# Mutating a minibinder against a fungal UBC core domain protein

The target is a UBC core domain-containing protein from Fungi incertae sedis.

Target sequence: MATQAISKELRLILQAQSNPKAQLGFLVDAAKLRSVYQWVVHMRDFDPALPLSKDMRDRGVTNIDLEVRFSGDFPHVPPYIRVIRPRLLRFIHGGGGHVTAGGSICMDLLTLGNANDRGWSSIYRMDAVLLQIKLALSSTDPRPARLDSARWNVEYTPREGMEAFIRVANDHGWRVPNGFREMFSK

Starting binder: MTDKERYDAQIKENAELIIEWTELIEKAISTGAPYFNEEHFKAYLKVIKVLYREMMDAVRKKQ

Predicted starting complex, target first:
């Protein structure tokens, strides 16, 4: 069952983040759990030399907060992952970080892939996945994430995240898991 | 698999996980784990509470 697999990933992360020397660069917030199928993750400790880090310091933002939603088909199907806050500068306005206009994380490893892009694998571990997302947020290829200068304090909605993810996956030819829309039921 | 069987499996799985997470706390206490502190205790208790709530939701739906 997916609950066992998800619980195992959560346990390993909570054990790792208890070690102050682990330097994970993210924190799964157990206090915000409403289900083991829905995590809130604080991305933190970005390289202080990054423009993203300066944007964050200038606005008193210490974390980029993510929502992770698992389906009942985990680990055979990837979780859906989106930014909750802060709102990031759109790609067409000079932003990056592999984040869609609606805040969803845009990486093939979070899809079923296609002929050219491998996509998700059932052997991926969630601590590694979260680290890859943190690295993607700060990647110079093509550009790191930046805060939206006017709207950084306006949270993304789940609906705009879902719509943007579907649009971007279609543009790349990436397959979206069956039941993706049902992840937001309730 | 019937809906009843699905709920029974969920109830069993969550019950087993609650025991497993309780045993993690016991092991941390008995070994004097250097990283076990109030924040980690609260995190483990939160997971147990979430698993219990999900189990009880399945119990209600089964009837």
């Amino acid at each position: 069952m997916a609950t066992q697999a998800i619980s195992k990933e959560l346990r390993l992360i909570l054990q790792a983040q208890s070690n102050p020397k682990a330097q994970l660069g993210f924190l799964v917030d157990a206090a915000k759990l409403r289900s083991v199928y829905q995590w809130v993750v604080h991305m933190r400790d970005f390289d202080p030399a990054l423009p993203l880090s300066k944007d964050m310091r200038d606005r008193g933002v210490t974390n980029i907060d993510l929502e992770v939603r698992f389906s009942g088909d985990f680990p055979h199907v990837p979780p859906y992952i989106r930014v909750i806050r802060p709102r990031l500068l759109r790609f067409i306005h000079g932003g990056g970080g592999h984040v869609t206009a609606g805040g969803s994380i845009c990486m093939d490893l979070l899809t079923l892939g296609n002929a050219n892009d491998r996509g998700w694998s059932s052997i991926y571990r969630m601590d590694a996945v979260l680290l890859q997302i943190k690295l993607a947020l700060s990647s110079t290829d093509p550009r790191p994430a930046r805060l939206d200068s006017a709207r950084w304090n306006v949270e993304y909605t789940p609906r705009e995240g879902m719509e943007a993810f579907i649009r971007v996956a279609n543009d790349h030819g990436w397959r979206v898991p069956n039941g993706f829309r049902e992840m937001f039921s309730k | 698999m019937t809906d009843k069987e699905r709920y029974d499996a969920q109830i069993k799985e969550n019950a087993e996980l609650i025991i497993e997470w309780t045993e993690l706390i016991e092991k941390a206490i008995s070994t004097g784990a250097p990283y076990f502190n109030e924040e980690h205790f609260k995190a483990y208790l939160k997971v147990i509470k979430v698993l219990y709530r999900e189990m009880m939701d399945a119990v209600r739906k089964k009837q």

All structures and binding effects here are model predictions, and experiments might show something different.

Mutant 1. When Q10N/A43S is modeled, the complex with the target is destabilized. Binder Q10, in helix 1, hydrogen bonds to target T3, while the shorter asparagine bonds through backbone to target Q4. In helix 2, A43 only grazes target L14 and A30, whereas serine bonds to the A30 backbone and rests against L33. The pose shifts, and binder E13 exchanges its contacts with target M1, T3 and the Q4 backbone for a salt bridge to K8. The new contacts apparently do not repay the lost ones, so the starting design remains the incumbent.

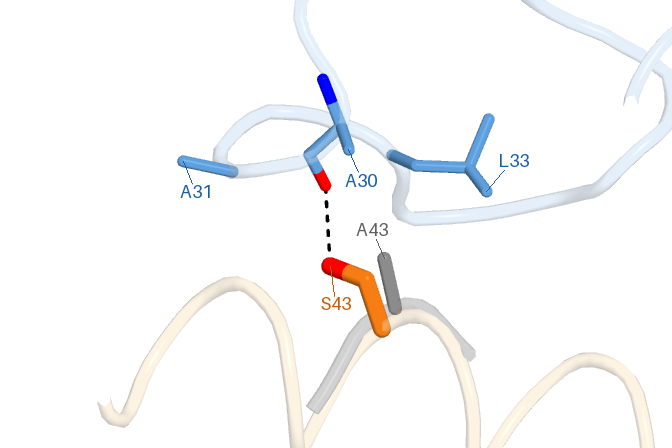
A43S near target A30, A31 and L33, with the old binder laid onto the new pose, the old side chain gray, the new one orange and target residues blue. In every panel, a dashed line is a polar contact in that particular model; some don't hold up in repeat predictions, and the text doesn't count them.

Mutant 2. Following E20P/H40Y, predicted binding is reduced. E20, in helix 1, brushes target Q4 and R11, and proline makes no lasting contact. Tyrosine at 40, in helix 2, lies against target S18 as histidine does. Elsewhere, binder E13 gains hydrogen bonds to target M1 and T3, but Q10 loses its bond to T3 and W21 loses touch with target L10. Proline has no backbone NH to donate and may disturb the helix beside W21, though the tyrosine could also contribute.

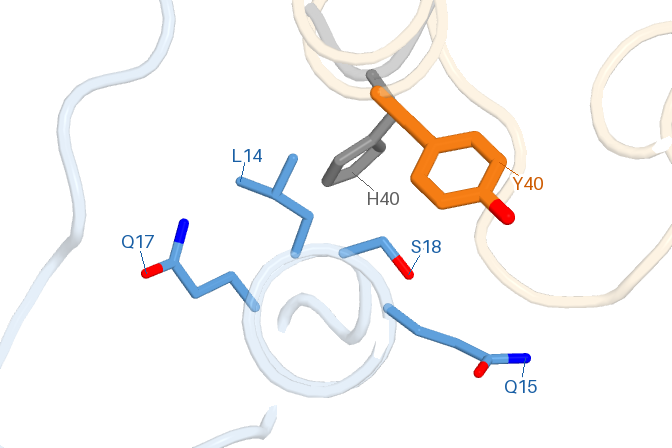
H40Y with target L14, Q15, Q17 and S18.

Mutant 3. The computed verdict on E13D/E20V/E54F is greatly reduced binding. In the incumbent, E13 of helix 1 lies across target M1, T3 and Q4 and bonds to the Q4 backbone. E54 of helix 2 hydrogen bonds to target S35 and the V36 backbone. The mutant has no reliable pose, so its contacts cannot be read. Aspartate may have too little reach and phenylalanine too much bulk, and both aspartate and valine favor helices less than glutamate does.

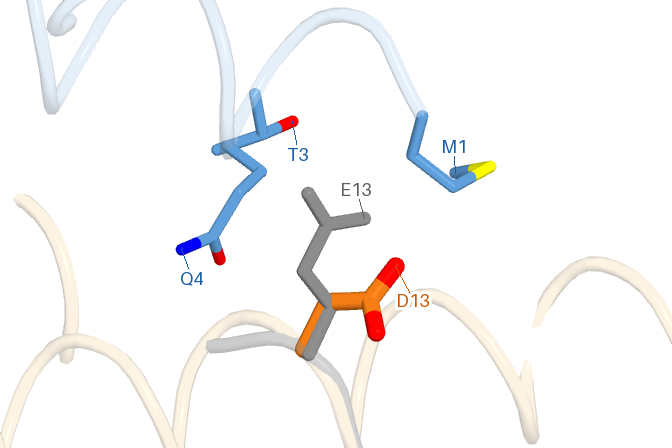
E13D laid onto the incumbent's pose, near target M1, T3 and Q4.

Mutant 4. Carrying E20Q/A43E/K46R, the binder is predicted to be much weaker than the incumbent. K46, in helix 2, bonds to the backbone of target A31 and L33 and leans on L33. The model cannot place the mutant with confidence. E20Q is a mild change at a marginal contact, so suspicion falls on helix 2. Glutamate at 43 would bring a charge near nonpolar target L14 and A30, and arginine may not reproduce lysine's bonding geometry.

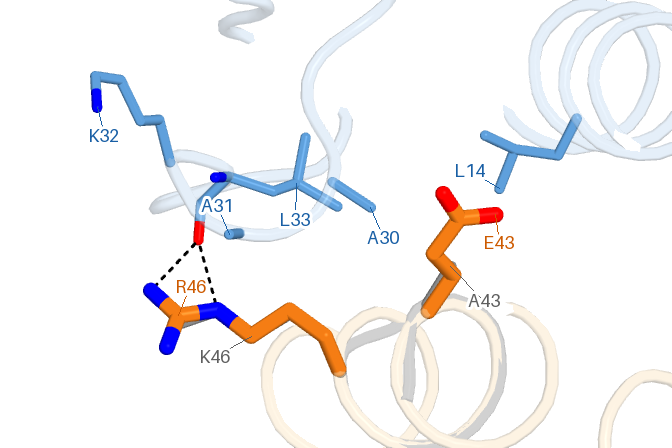
K46R and A43E with target L14, A30, A31, K32 and L33.

Mutant 5. When L17Y/Y35Q is modeled, the complex is strongly destabilized. L17, in helix 1, sits against T3, Q4 and S7 on the target's first helix. Y35, in the binder's loop, covers target S18, N19 and P20. No dependable pose emerges. Tyrosine may crowd the space that leucine fills, while glutamine lacks the flat ring that often stacks well against proline.

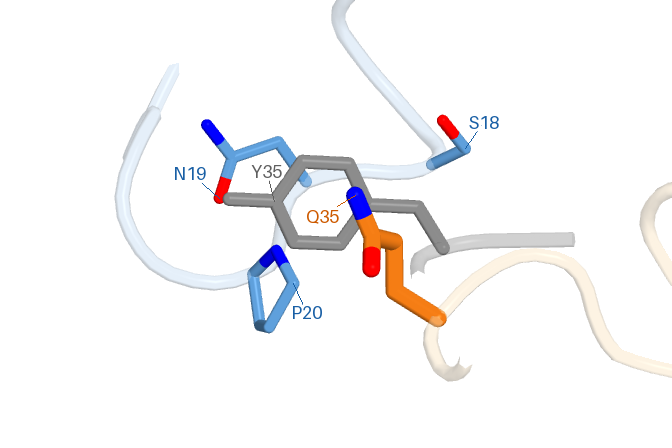
Y35Q beside target S18, N19 and P20.

Mutant 6. Following K46S/V50R/R53S, binding is expected to be reduced. All three positions lie in helix 2. K46 and R53 reach the target backbone, the latter at R34, and V50 nestles against the loop formed by target L33, R34 and S35. The mutant's placement is uncertain. Serines are probably too short to keep those bonds, and arginine at 50 would put a long, positive side chain close to target R34.

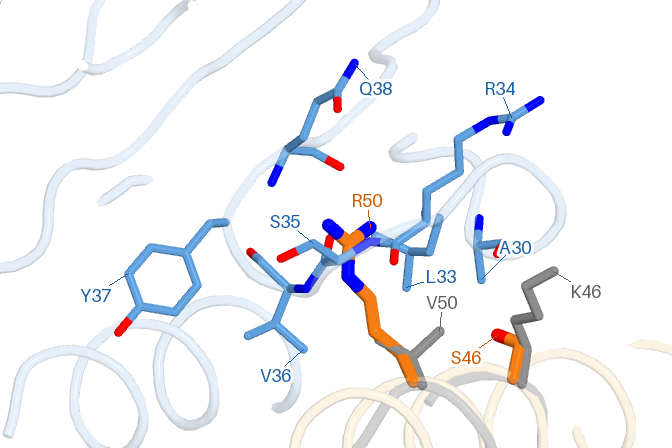
V50R and K46S laid onto the incumbent's pose, near target A30 and L33 through Q38.

Mutant 7. The verdict on Q10M/E13F/E20R is a large drop in predicted binding. These helix 1 positions face the target's N-terminal region, and the model finds no convincing arrangement for the mutant. Methionine and phenylalanine cannot replace the side-chain hydrogen bonds to target T3 and Q4, and arginine at 20 could repel target R11. Any of these may contribute.

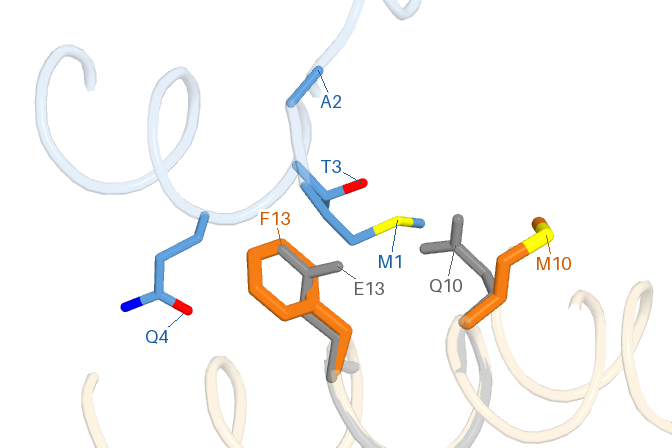
E13F and Q10M laid onto the incumbent's pose, near target M1, A2, T3 and Q4.

Mutant 8. Carrying W21Y/H40N/Y44S, the binder is probably far weaker than the incumbent. W21, in helix 1, hydrogen bonds to target S7 and spreads over L10, R11 and L14. From helix 2, Y44 also covers target L14, and H40 meets S18. The mutant has no trustworthy pose. Shrinking both large aromatics likely leaves the target's leucines poorly covered, and tyrosine's hydroxyl is positioned differently from tryptophan's ring NH.

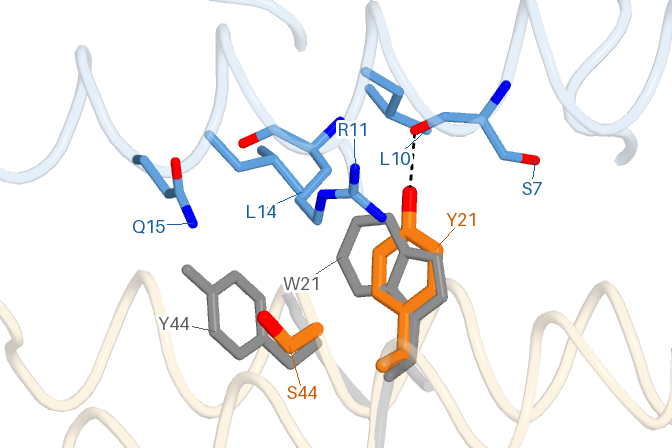
W21Y and Y44S with target S7, L10, R11, L14 and Q15.

Mutant 9. When W21Q/E54Y is modeled, the complex is severely destabilized, again with no clear pose. Glutamine at 21 can donate a hydrogen bond, but it offers little nonpolar surface to target L10 and L14. Tyrosine at 54, like the earlier phenylalanine, may fit poorly beside target S35 and V36. Their separate effects are unknown.

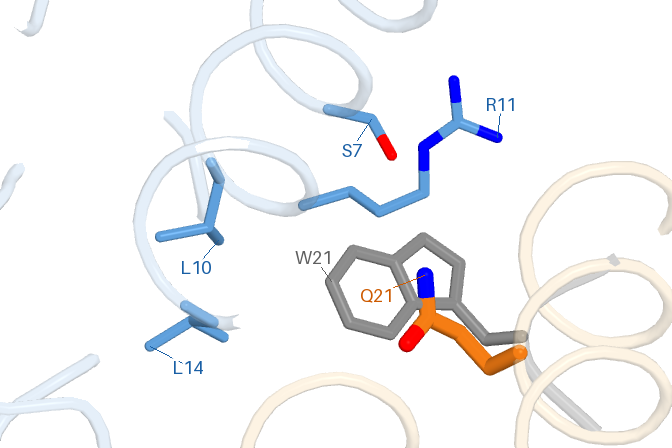
W21Q laid onto the incumbent's pose, near target S7, L10, R11 and L14.

Mutant 10. Following Q10Y/E54N, computed binding is sharply reduced. The mutations affect opposite ends of the binder's chain, at the bonds to target T3 and to the S35–V36 loop, and the resulting pose is too uncertain to interpret. Tyrosine may be too bulky at 10. Asparagine is shorter than glutamate and a poorer helix former, and it brings little nonpolar surface in exchange.

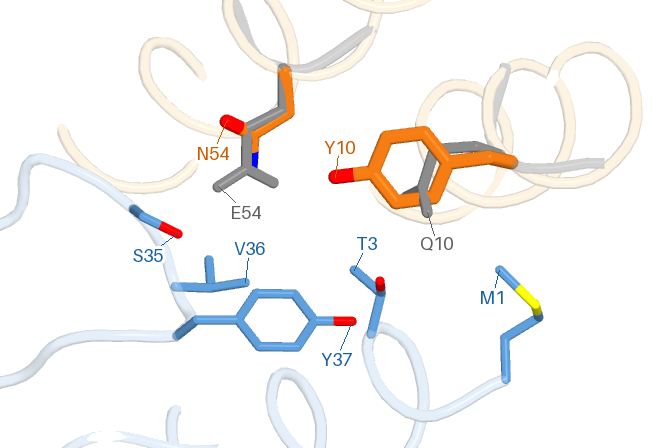
E54N and Q10Y laid onto the incumbent's pose, near target M1, T3, S35, V36 and Y37.

Mutant 11. The modeled verdict on Y35Q/V47L is much weaker binding. V47, in helix 2, contacts target L10, and the longer leucine could overfill that space, but there is no secure pose to check. Y35Q now appears in two heavy predicted losses with different partners. This suggests, without proving it, that the ring over target P20 matters.

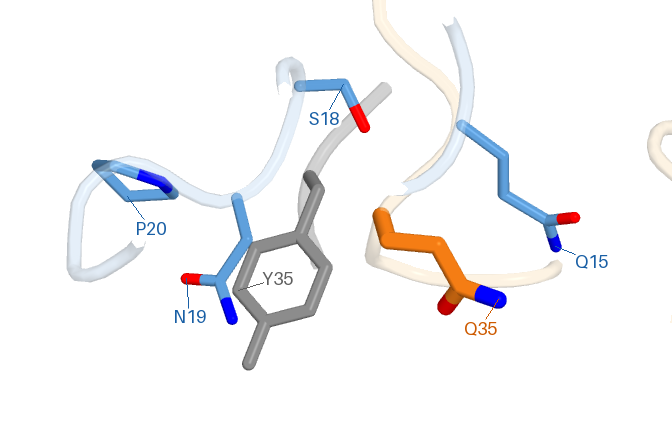
Y35Q with target Q15, S18, N19 and P20.

Mutant 12. Carrying H40V/E54L, the binder is predicted to be far stronger than the incumbent. Valine at 40 keeps the contact with target S18. Leucine at 54 gives up the hydrogen bonds to target S35 and V36 and instead lies against Y37. Binder Q10 and E13 also lose their contacts with target T3. A helix-friendly, medium-sized aliphatic side chain on a tyrosine ring may be worth more than polar bonds that compete with water, although valine may share the credit. This mutant becomes the incumbent.

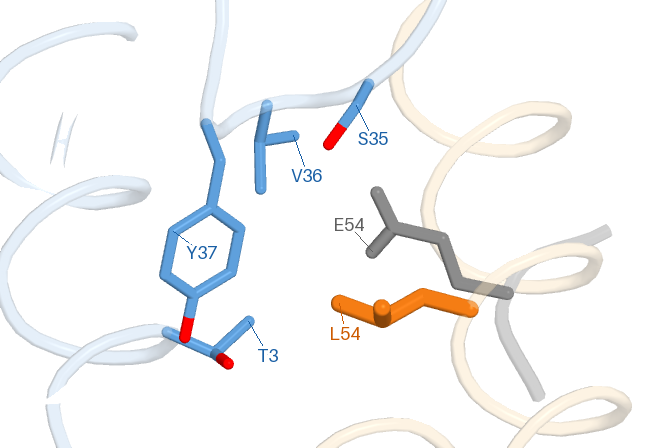
E54L with target T3, S35, V36 and Y37.

Mutant 13. When E13Y/L24A/L54A is modeled on the new incumbent, the complex is greatly destabilized. Tyrosine at 13 touches target M1 but loses glutamate's bond to the Q4 backbone. L24, in helix 1, rests on target R11, which alanine scarcely reaches, and alanine at 54 loses target Y37. Binder Y44 gains a hydrogen bond to target Q15, while K46 loses its bond to the L33 backbone. The lost leucine packing plausibly explains part of the decline, so H40V/E54L stays.

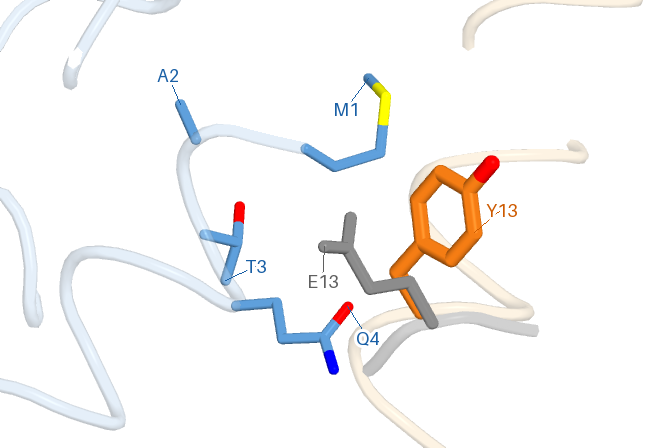
E13Y near target M1, A2, T3 and Q4.

Mutant 14. Following W21D/A43I, predicted binding is much reduced, and the binder cannot be positioned reliably. Aspartate replaces the ring that bonds to target S7 and covers R11 and L14, putting a small, charged group by a partly nonpolar surface. Isoleucine at 43 may crowd target A30. All three replacements of W21 have fared badly, though each came with other mutations.

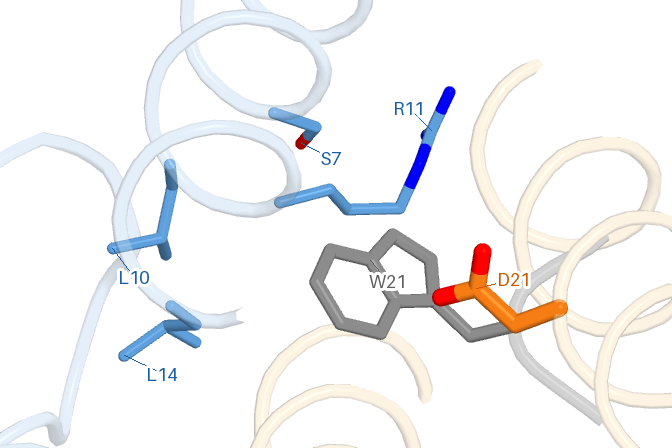
W21D with target S7, L10, R11 and L14.

Mutant 15. The computed verdict on Q10E/S30R/K49E is improved binding. In the incumbent, none of these positions holds a steady contact with the target. Glutamate at 10 just grazes target M1, while R30 in helix 1 and E49 in helix 2 make no persistent contact. Binder E13 loses its packing against target Q4, and K46 loses both bonds to the target backbone. The contacts do not explain the gain, though the added negative charge might suit nearby target lysines and arginines. The mutant becomes the incumbent.

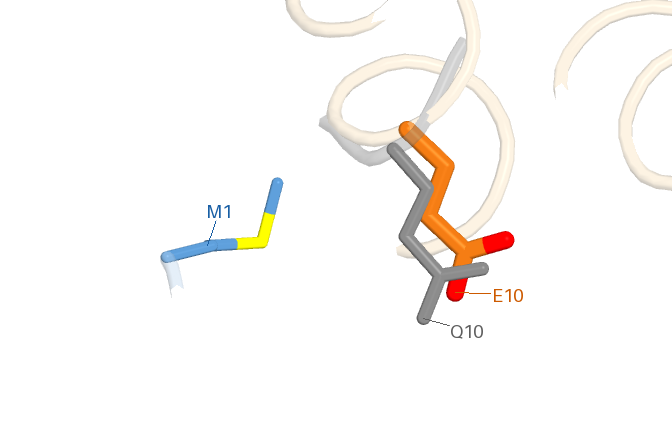
Q10E near target M1.

The best design overall combines Q10E/S30R/H40V/K49E/E54L. It is predicted to bind far better than the starting design, and its interface is modeled with confidence.

Final binder: MTDKERYDAEIKENAELIIEWTELIEKAIRTGAPYFNEEVFKAYLKVIEVLYRLMMDAVRKKQ

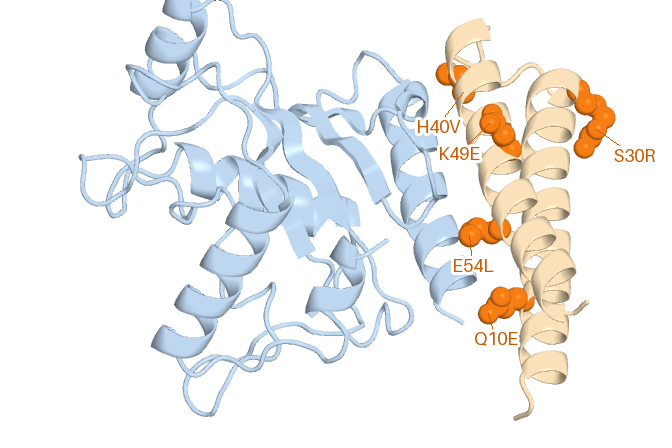
The final complex, with the target pale blue, the binder pale orange and the side chains that differ from the start as orange spheres.

The predictions favor a largely nonpolar face along the target's first helix. Binder W21 is central, supplying a broad ring for target L10, R11 and L14 and a hydrogen bond to S7. Around it, leucines at 17 and 24 cover target T3, Q4, S7 and R11, while V47 and Y44 cover L10 and L14. At one end, binder E13 bonds to the target's Q4 backbone. At the other, a compact V40 meets target S18, and the ring of Y35 lies over S18 through P20.

Along the target's L33–Y37 loop, the predictions favor aliphatic packing: the carbon chain of binder K46 on L33, V50 on L33 through S35, L51 on V36 and L54 on Y37. Several of the starting hydrogen bonds here appear dispensable.

They weigh against shrinking W21, Y35 or Y44, against proline within helix 1, and against larger side chains at 43 or 50. At 54, leucine belongs to the best designs, whereas aromatics, asparagine and alanine appear only in much poorer ones. Because every mutant changes several residues, each of these preferences remains an inference.